Tuning a minibinder against a bacterial HEPN domain protein

The target is a bacterial HEPN domain-containing protein, possibly just one domain of it. Its binding site is mostly helical and mixes hydrophobic, polar and charged side chains.

Target sequence: MNGEVKNPVDKTREIKKLLSIATIELRAASINFFSPEPLLEDSFFHCQTSITKAFSAFLLFNGIDFDQNDGIKKLAELCRTADADIAELCAQILNMREHPRNTTFKTDEEELKTVIITAEKTFQKVIEKMPLEFFKK

Starting 71-residue minibinder: MTAEEIADKVVEDYINGKDDDDEVFEKLLKAKSDPDGSEIYSEIFKKILKKRNSKKFHRLRDLIYKALLSD

Structure prediction before any mutation:
Amino acid sequence: MNGEVKNPVDKTREIKKLLSIATIELRAASINFFSPEPLLEDSFFHCQTSITKAFSAFLLFNGIDFDQNDGIKKLAELCRTADADIAELCAQILNMREHPRNTTFKTDEEELKTVIITAEKTFQKVIEKMPLEFFKK
Amino acid sequence: MTAEEIADKVVEDYINGKDDDDEVFEKLLKAKSDPDGSEIYSEIFKKILKKRNSKKFHRLRDLIYKALLSD
Repeated sequence: MNGEVKNPVDKTREIKKLLSIATIELRAASINFFSPEPLLEDSFFHCQTSITKAFSAFLLFNGIDFDQNDGIKKLAELCRTADADIAELCAQILNMREHPRNTTFKTDEEELKTVIITAEKTFQKVIEKMPLEFFKK
Repeated sequence: MTAEEIADKVVEDYINGKDDDDEVFEKLLKAKSDPDGSEIYSEIFKKILKKRNSKKFHRLRDLIYKALLSD
């Protein structure tokens, strides 16, 4: 439950798993957005999930405790206080609408384009905090 | 070539259609192993961060992330 990953190999594997999930969610967001019949709300939710996974990977990489059930806003606040370089991005996410996983949430293309850019910047900034050596097995 | 020149070429050859998905993926794996790999990837990220939200750039980002996360 409380991040019982104690083996350095297991921690590295978990971080890479979270990053991989984040990239899959970015891909899903893109597919839903560029579809002939765009699925805007689904794309938004995939962006939100990607951000959550990227932040979780960042926190785990930096040894910062978090709850796996924490939502995007709580994770953004933890990341904001942990790293000045990403604080502005975290502040943007703290002001972002949160998709509640229900059928009443609606967005438009203009809002969604901003959210997609935000999710991509989040992933990119998170991996830039990890040295390339981390990704070489 | 400088890390910036390598990064520019990697991105532009894919975006302009000279390289396909497999070709750019192999270049990204090669860059990962390059002694200057960190600088090359840093320059790639700078270049793609400033680009417009387009289908081909989303695909390129996906290929970059796959290369980073590959064994």

All structures and binding changes here are computed, not measured in a laboratory. Each step makes swaps in the binder and is compared with the parent sequence, the best design so far.

Step 1. What do p.Lys32Glu, p.Phe45Leu and p.Ile48Phe do together? Lys32 hydrogen-bonds with target Phe135 and Lys136, Phe45 lies against target Gln124, Ile127 and Glu128, and Ile48 grazes Gln124.

Prediction: A large loss. No reliable binding arrangement emerges, so no single swap can be blamed.

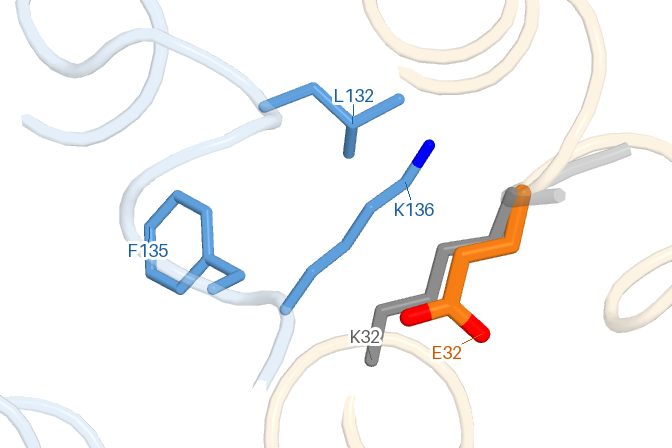
The p.Lys32Glu swap near target Leu132, Phe135 and Lys136, with the old side chain gray, the new one orange and target residues blue. These views use one predicted model apiece and draw its polar contacts as dashes; only those that persist from model to model count as bonds in the text.

Step 2. Binder Lys46 only brushes target Gln124. What follows from p.Lys46Asn?

Prediction: Binding is predicted to improve greatly, and the swap joins the parent sequence. Asn46 hydrogen-bonds to Gln124, probably because a short amide meets that side chain more readily than a long, flexible lysine. Binder Asp62 also trades its salt bridge with target Arg27 for packing.

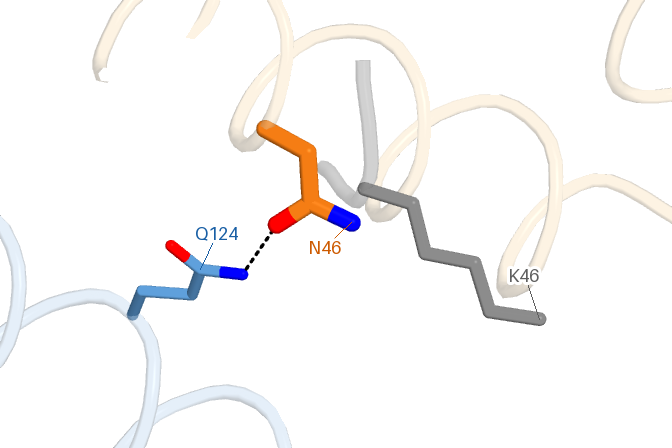
The p.Lys46Asn swap beside target Gln124.

Step 3. How do p.Ser38Lys, p.Phe45Lys and p.Arg52Lys fare? Ser38 skims target Leu132, Phe45 rests on target Gln124, and Arg52 meets target Ile117 and pairs with Glu120.

Prediction: They are expected to reduce affinity sharply. The binder cannot be placed with confidence, leaving the cause open.

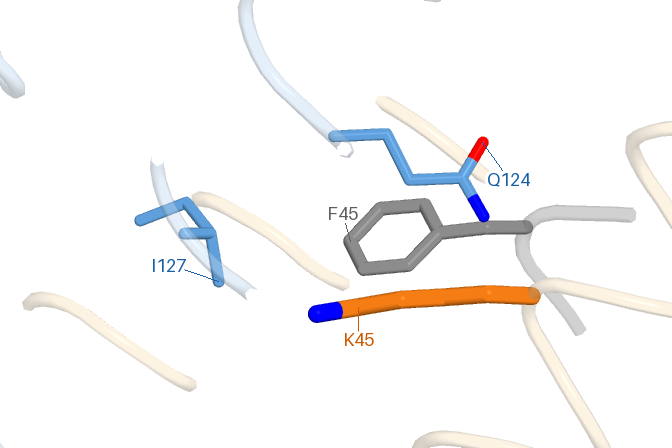
The p.Phe45Lys swap near target Gln124 and Ile127.

Step 4. What about p.Lys32Leu, p.Asn46Phe and p.Leu69Ile? Lys32 holds the target's Phe135 backbone, Asn46 bonds to target Gln124, and Leu69 nestles against target Leu19, Ser20 and Phe135.

Prediction: The set is predicted to be very harmful, with no dependable bound structure. Removing two hydrogen-bonding side chains may contribute.

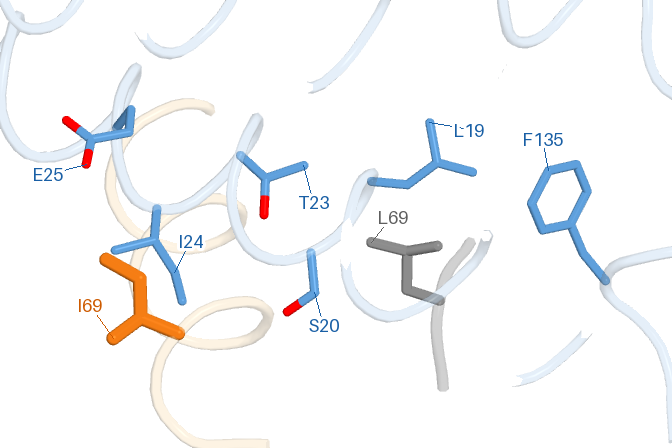
The p.Leu69Ile swap, overlaid on the earlier design's pose, near target Leu19, Ser20, Thr23 and Phe135.

Step 5. Where do p.Asn46Asp, p.Lys55Phe and p.Tyr65Leu lead? Asn46 bonds to target Gln124, Lys55 leans on target Phe34, and Tyr65 covers target Thr23, Leu26 and Phe123.

Prediction: To a large loss. Asp46 keeps the bond but puts negative charge near target Glu128. Phe55 finds no stable partner, and Leu65 shifts toward target Leu19 and Ser20. Repulsion and lost aromatic packing are both plausible causes.

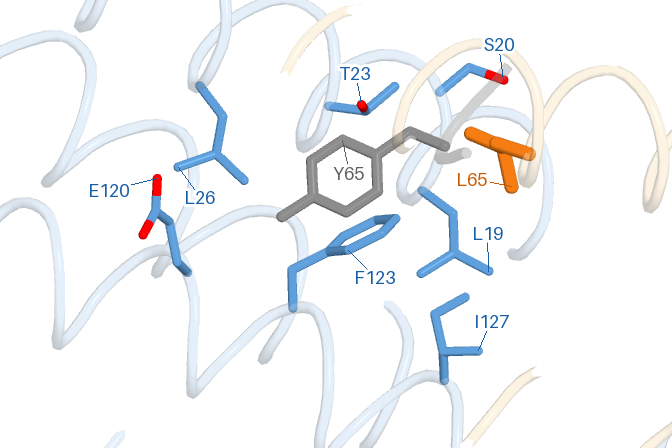
The p.Tyr65Leu swap among target Leu19, Ser20, Thr23, Leu26 and Phe123.

Step 6. What does p.Lys55Phe do alone, replacing the lysine that lies on target Phe34?

Prediction: It is predicted to impair binding. Phe55 reaches target Ser30, Ile31 and Phe34, while binder Leu68 leaves target Phe123. The bulky ring may nudge the helix out of place.

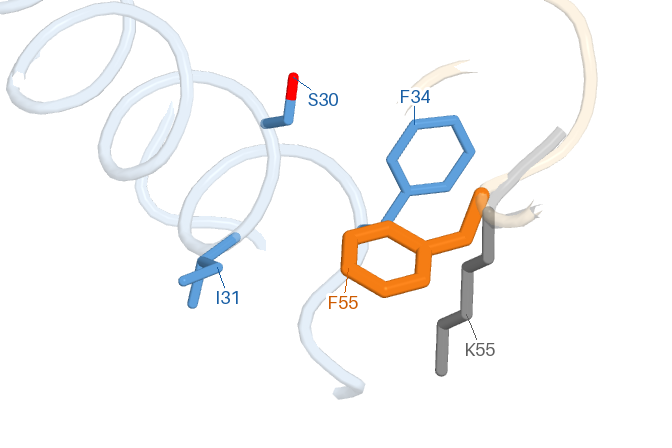
The p.Lys55Phe swap beside target Ser30, Ile31 and Phe34.

Step 7. How do p.Asn53Leu, p.Lys55Pro and p.His58Ala combine? Asn53 grazes target Phe33, Phe34 and Lys113, and Lys55 rests on Phe34. His58 bonds to target Ser30 and contacts Phe34 and Ile116.

Prediction: The trio is expected to enhance affinity, and all three are carried forward. Leu53 settles against Lys113 and Ile116, Pro55 keeps the Phe34 contact, and Ala58 hardly reaches the target. Added hydrophobic packing may help, as may a proline near the helix start, but neither is isolated.

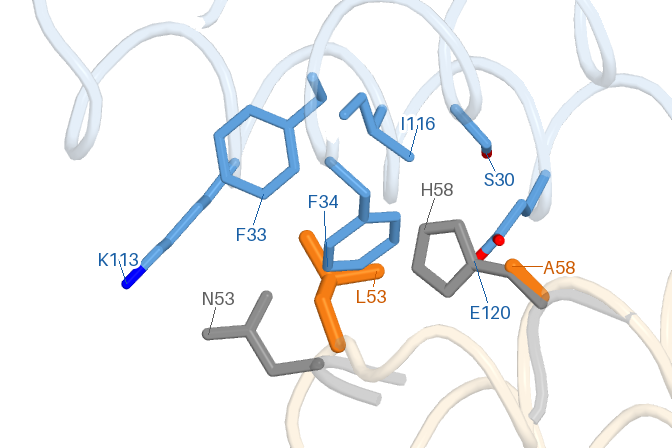
The p.Asn53Leu and p.His58Ala swaps near target Ser30, Phe34, Lys113 and Ile116.

Step 8. What comes of p.Lys32Gln, p.Ser54Asp and p.Tyr65Leu? Lys32 bonds to target Phe135, Ser54 brushes target Phe34, and Tyr65 spans target Thr23, Leu26 and Phe123.

Prediction: A large predicted loss. Gln32 merely skims target Lys136, Asp54 makes no lasting contact, and Leu65 retains only Phe123. Binder Arg61 loses its hydrogen bonds to target Leu26 and Ser30, suggesting a wider loosening.

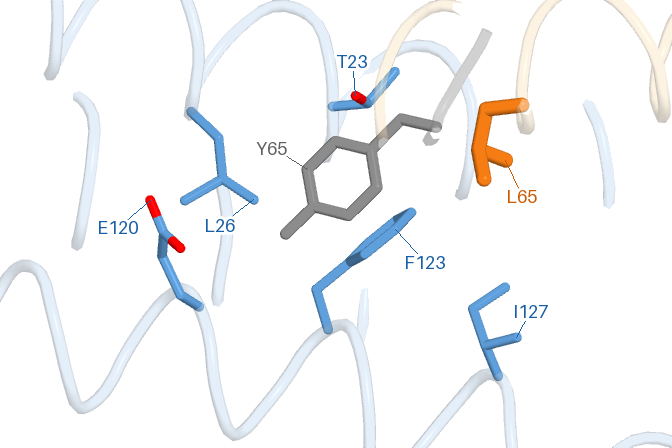
The p.Tyr65Leu swap near target Thr23, Leu26 and Phe123.

Step 9. Binder Phe45 lies against target Gln124. What is the effect of p.Phe45Asn?

Prediction: Binding is predicted to suffer badly. Asn45 still touches Gln124, but binder Arg61 releases target Leu26 and Ser30. The phenyl ring may help position the binder as a whole.

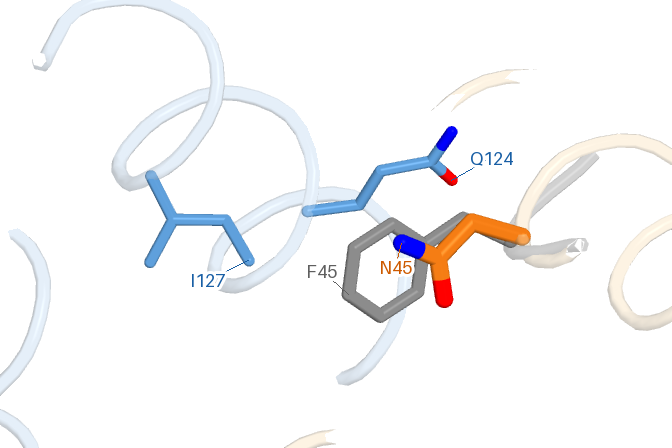
The p.Phe45Asn swap near target Gln124 and Ile127.

Step 10. And p.Phe45Thr, at that same contact with target Gln124?

Prediction: A loss, though a milder one. Thr45 adds a hydrogen bond to Gln124, while binder Ser42 and Arg61 lose theirs to target Glu128 and Ser30, respectively. The new bond apparently cannot replace the ring.

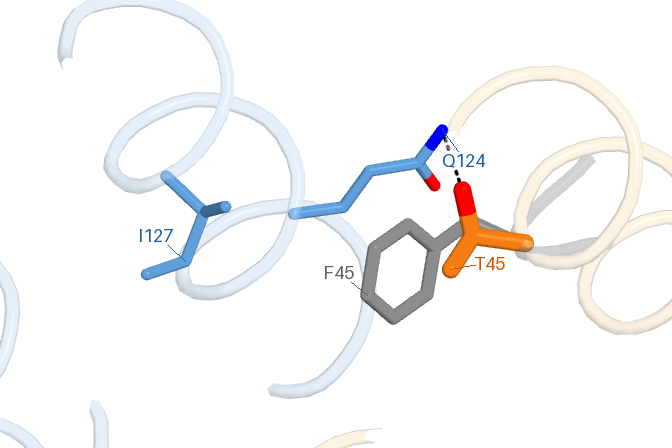
The p.Phe45Thr swap near target Gln124 and Ile127.

Step 11. What happens with p.Lys32Arg, p.Pro55Tyr and p.Asp62Ala? The old residues touch target Phe135, Phe34 and Arg27, respectively.

Prediction: Affinity is expected to fall steeply. Arg32 and Tyr55 keep their partners, but Ala62 loses Arg27, and binder Asn46 stops bonding to target Gln124. Binder Arg59 now sits near Arg27, so removing the acid may leave repulsion unbalanced.

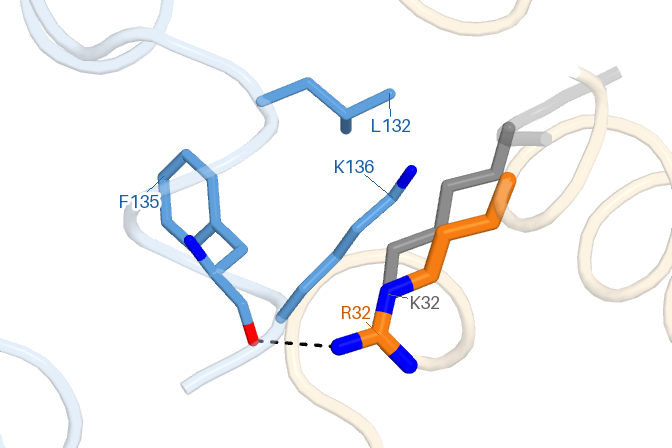
The p.Lys32Arg swap beside target Leu132, Phe135 and Lys136.

Step 12. How does p.Phe45Tyr fare, adding a hydroxyl to the ring on target Gln124?

Prediction: It is predicted to be very harmful. Tyr45 also reaches target Ile127, but binder Ser42, Tyr65 and Leu68 each lose a contact. Alongside the asparagine and threonine results, this suggests a need for both phenylalanine's shape and its nonpolar character.

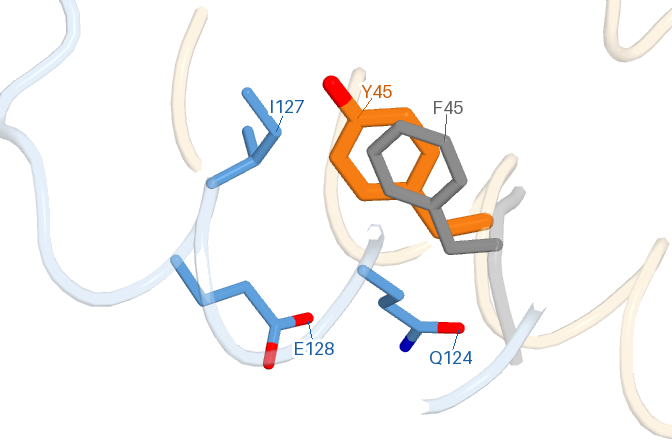
The p.Phe45Tyr swap near target Gln124, Ile127 and Glu128.

Step 13. What of p.Phe45Gln, p.Ile48Val and p.Ser54Asn? Phe45 rests on target Gln124, Ile48 has no consistent partner, and Ser54 grazes target Phe34.

Prediction: A large loss. The swapped positions keep similar contacts, yet binder Ser42, Tyr65 and Leu68 again lose some. Earlier steps make position 45 the likeliest cause.

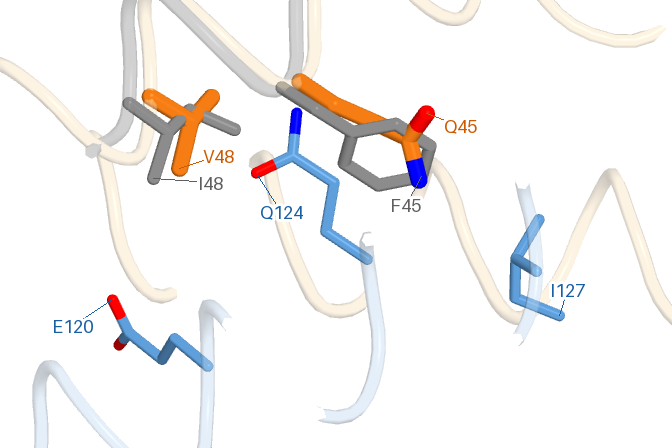
The p.Phe45Gln and p.Ile48Val swaps near target Glu120, Gln124 and Ile127.

Step 14. Binder Tyr65 covers target Thr23, Leu26 and Phe123. What does removing its hydroxyl through p.Tyr65Phe do?

Prediction: It is predicted to impair binding severely. Phe65 keeps all three partners, although binder Leu68 leaves Phe123. The contacts do not explain so large an effect.

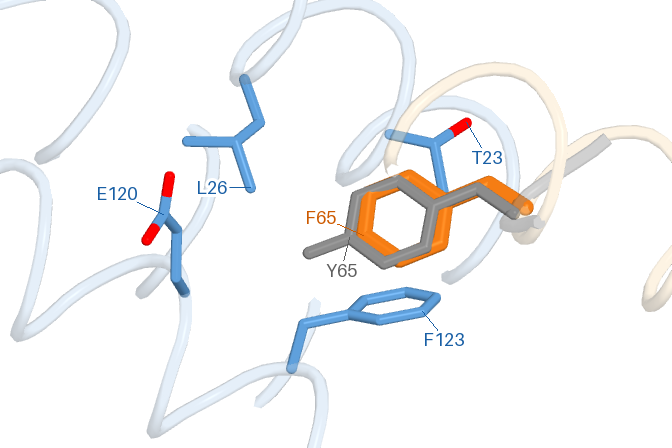
The p.Tyr65Phe swap among target Thr23, Leu26, Glu120 and Phe123.

Step 15. How do p.Leu49Met, p.Phe57Arg and p.Leu68Val play out? Leu49 meets target Glu120 and Lys121, Phe57 has no regular partner, and Leu68 touches target Phe123, Ile127 and Phe135.

Prediction: A gain, and all three enter the parent sequence. Met49 extends to target Ile117, Arg57 forms a salt bridge with Glu120, and Val68 keeps only Ile127. The charge pair and methionine's reach may outweigh the lost packing, though their shares are unknown.

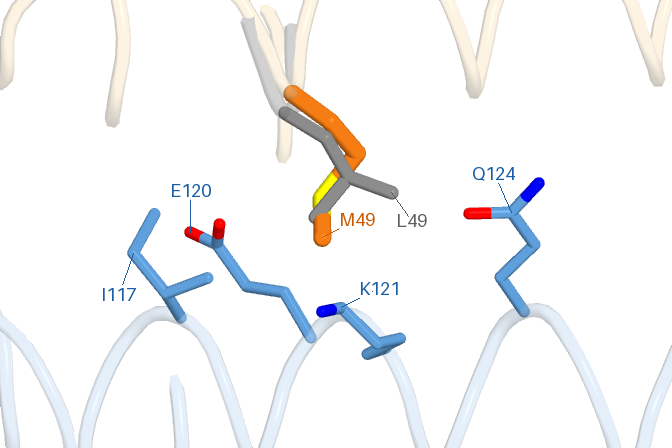
The p.Leu49Met swap beside target Ile117, Glu120, Lys121 and Gln124.

Step 16. What results from p.Lys32Arg, p.Ser54Asn and p.Tyr65Arg? Lys32 bonds with target Phe135 and Lys136, Ser54 brushes target Phe34, and Tyr65 lies across target Thr23, Leu26 and Phe123.

Prediction: They are expected to reduce affinity greatly. Arg32 loses the Lys136 bond, and Asn54 changes little. Arg65 keeps tyrosine's partners and pairs with target Glu120, while binder Arg57 loses that salt bridge and Arg61 leaves Leu26. The arginines may be competing for one acid.

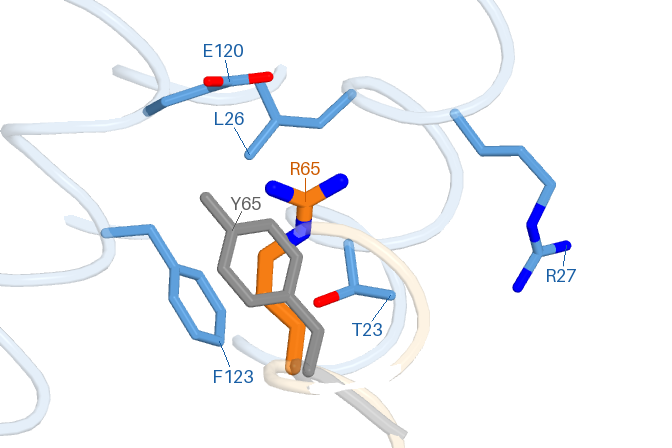
The p.Tyr65Arg swap among target Thr23, Leu26, Arg27, Glu120 and Phe123.

The best design carries the swaps from steps 2, 7 and 15. Its modelled interface is confident, and it is predicted to bind far better than the starting design.

Final sequence: MTAEEIADKVVEDYINGKDDDDEVFEKLLKAKSDPDGSEIYSEIFNKIMKKRLSPKRARLRDLIYKAVLSD

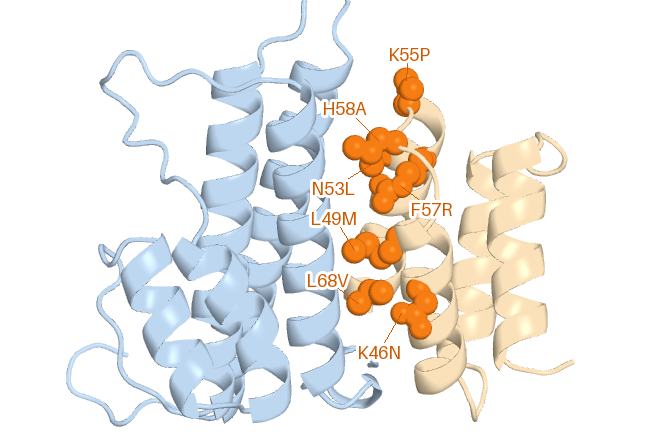
The final complex, with the target pale blue, the binder pale orange and side chains that differ from the start as orange spheres.

For this target, the predictions favor a neutral amide at binder position 46 to bond with target Gln124, phenylalanine at 45 beside it, and tyrosine at 65 over target Thr23, Leu26 and Phe123. Single swaps support these choices best.

With evidence only from combined swaps, they also favor hydrophobic Met49 and Leu53 along target Lys113 to Lys121, compact Pro55 and Ala58 near target Phe34, Arg57 opposite target Glu120, and Val68 on target Ile127. Binder Lys32 at target Phe135, Asp62 at target Arg27 and Leu69 at target Leu19 seem worth keeping. So does Arg61, never swapped, which links target Leu26, Ser30 and Glu120.

The predictions argue against polar side chains at binder position 45, aromatic bulk at 55 and replacing Tyr65, even with phenylalanine. More tentatively, they disfavor an acid near target Glu128 and further arginines crowding target Glu120.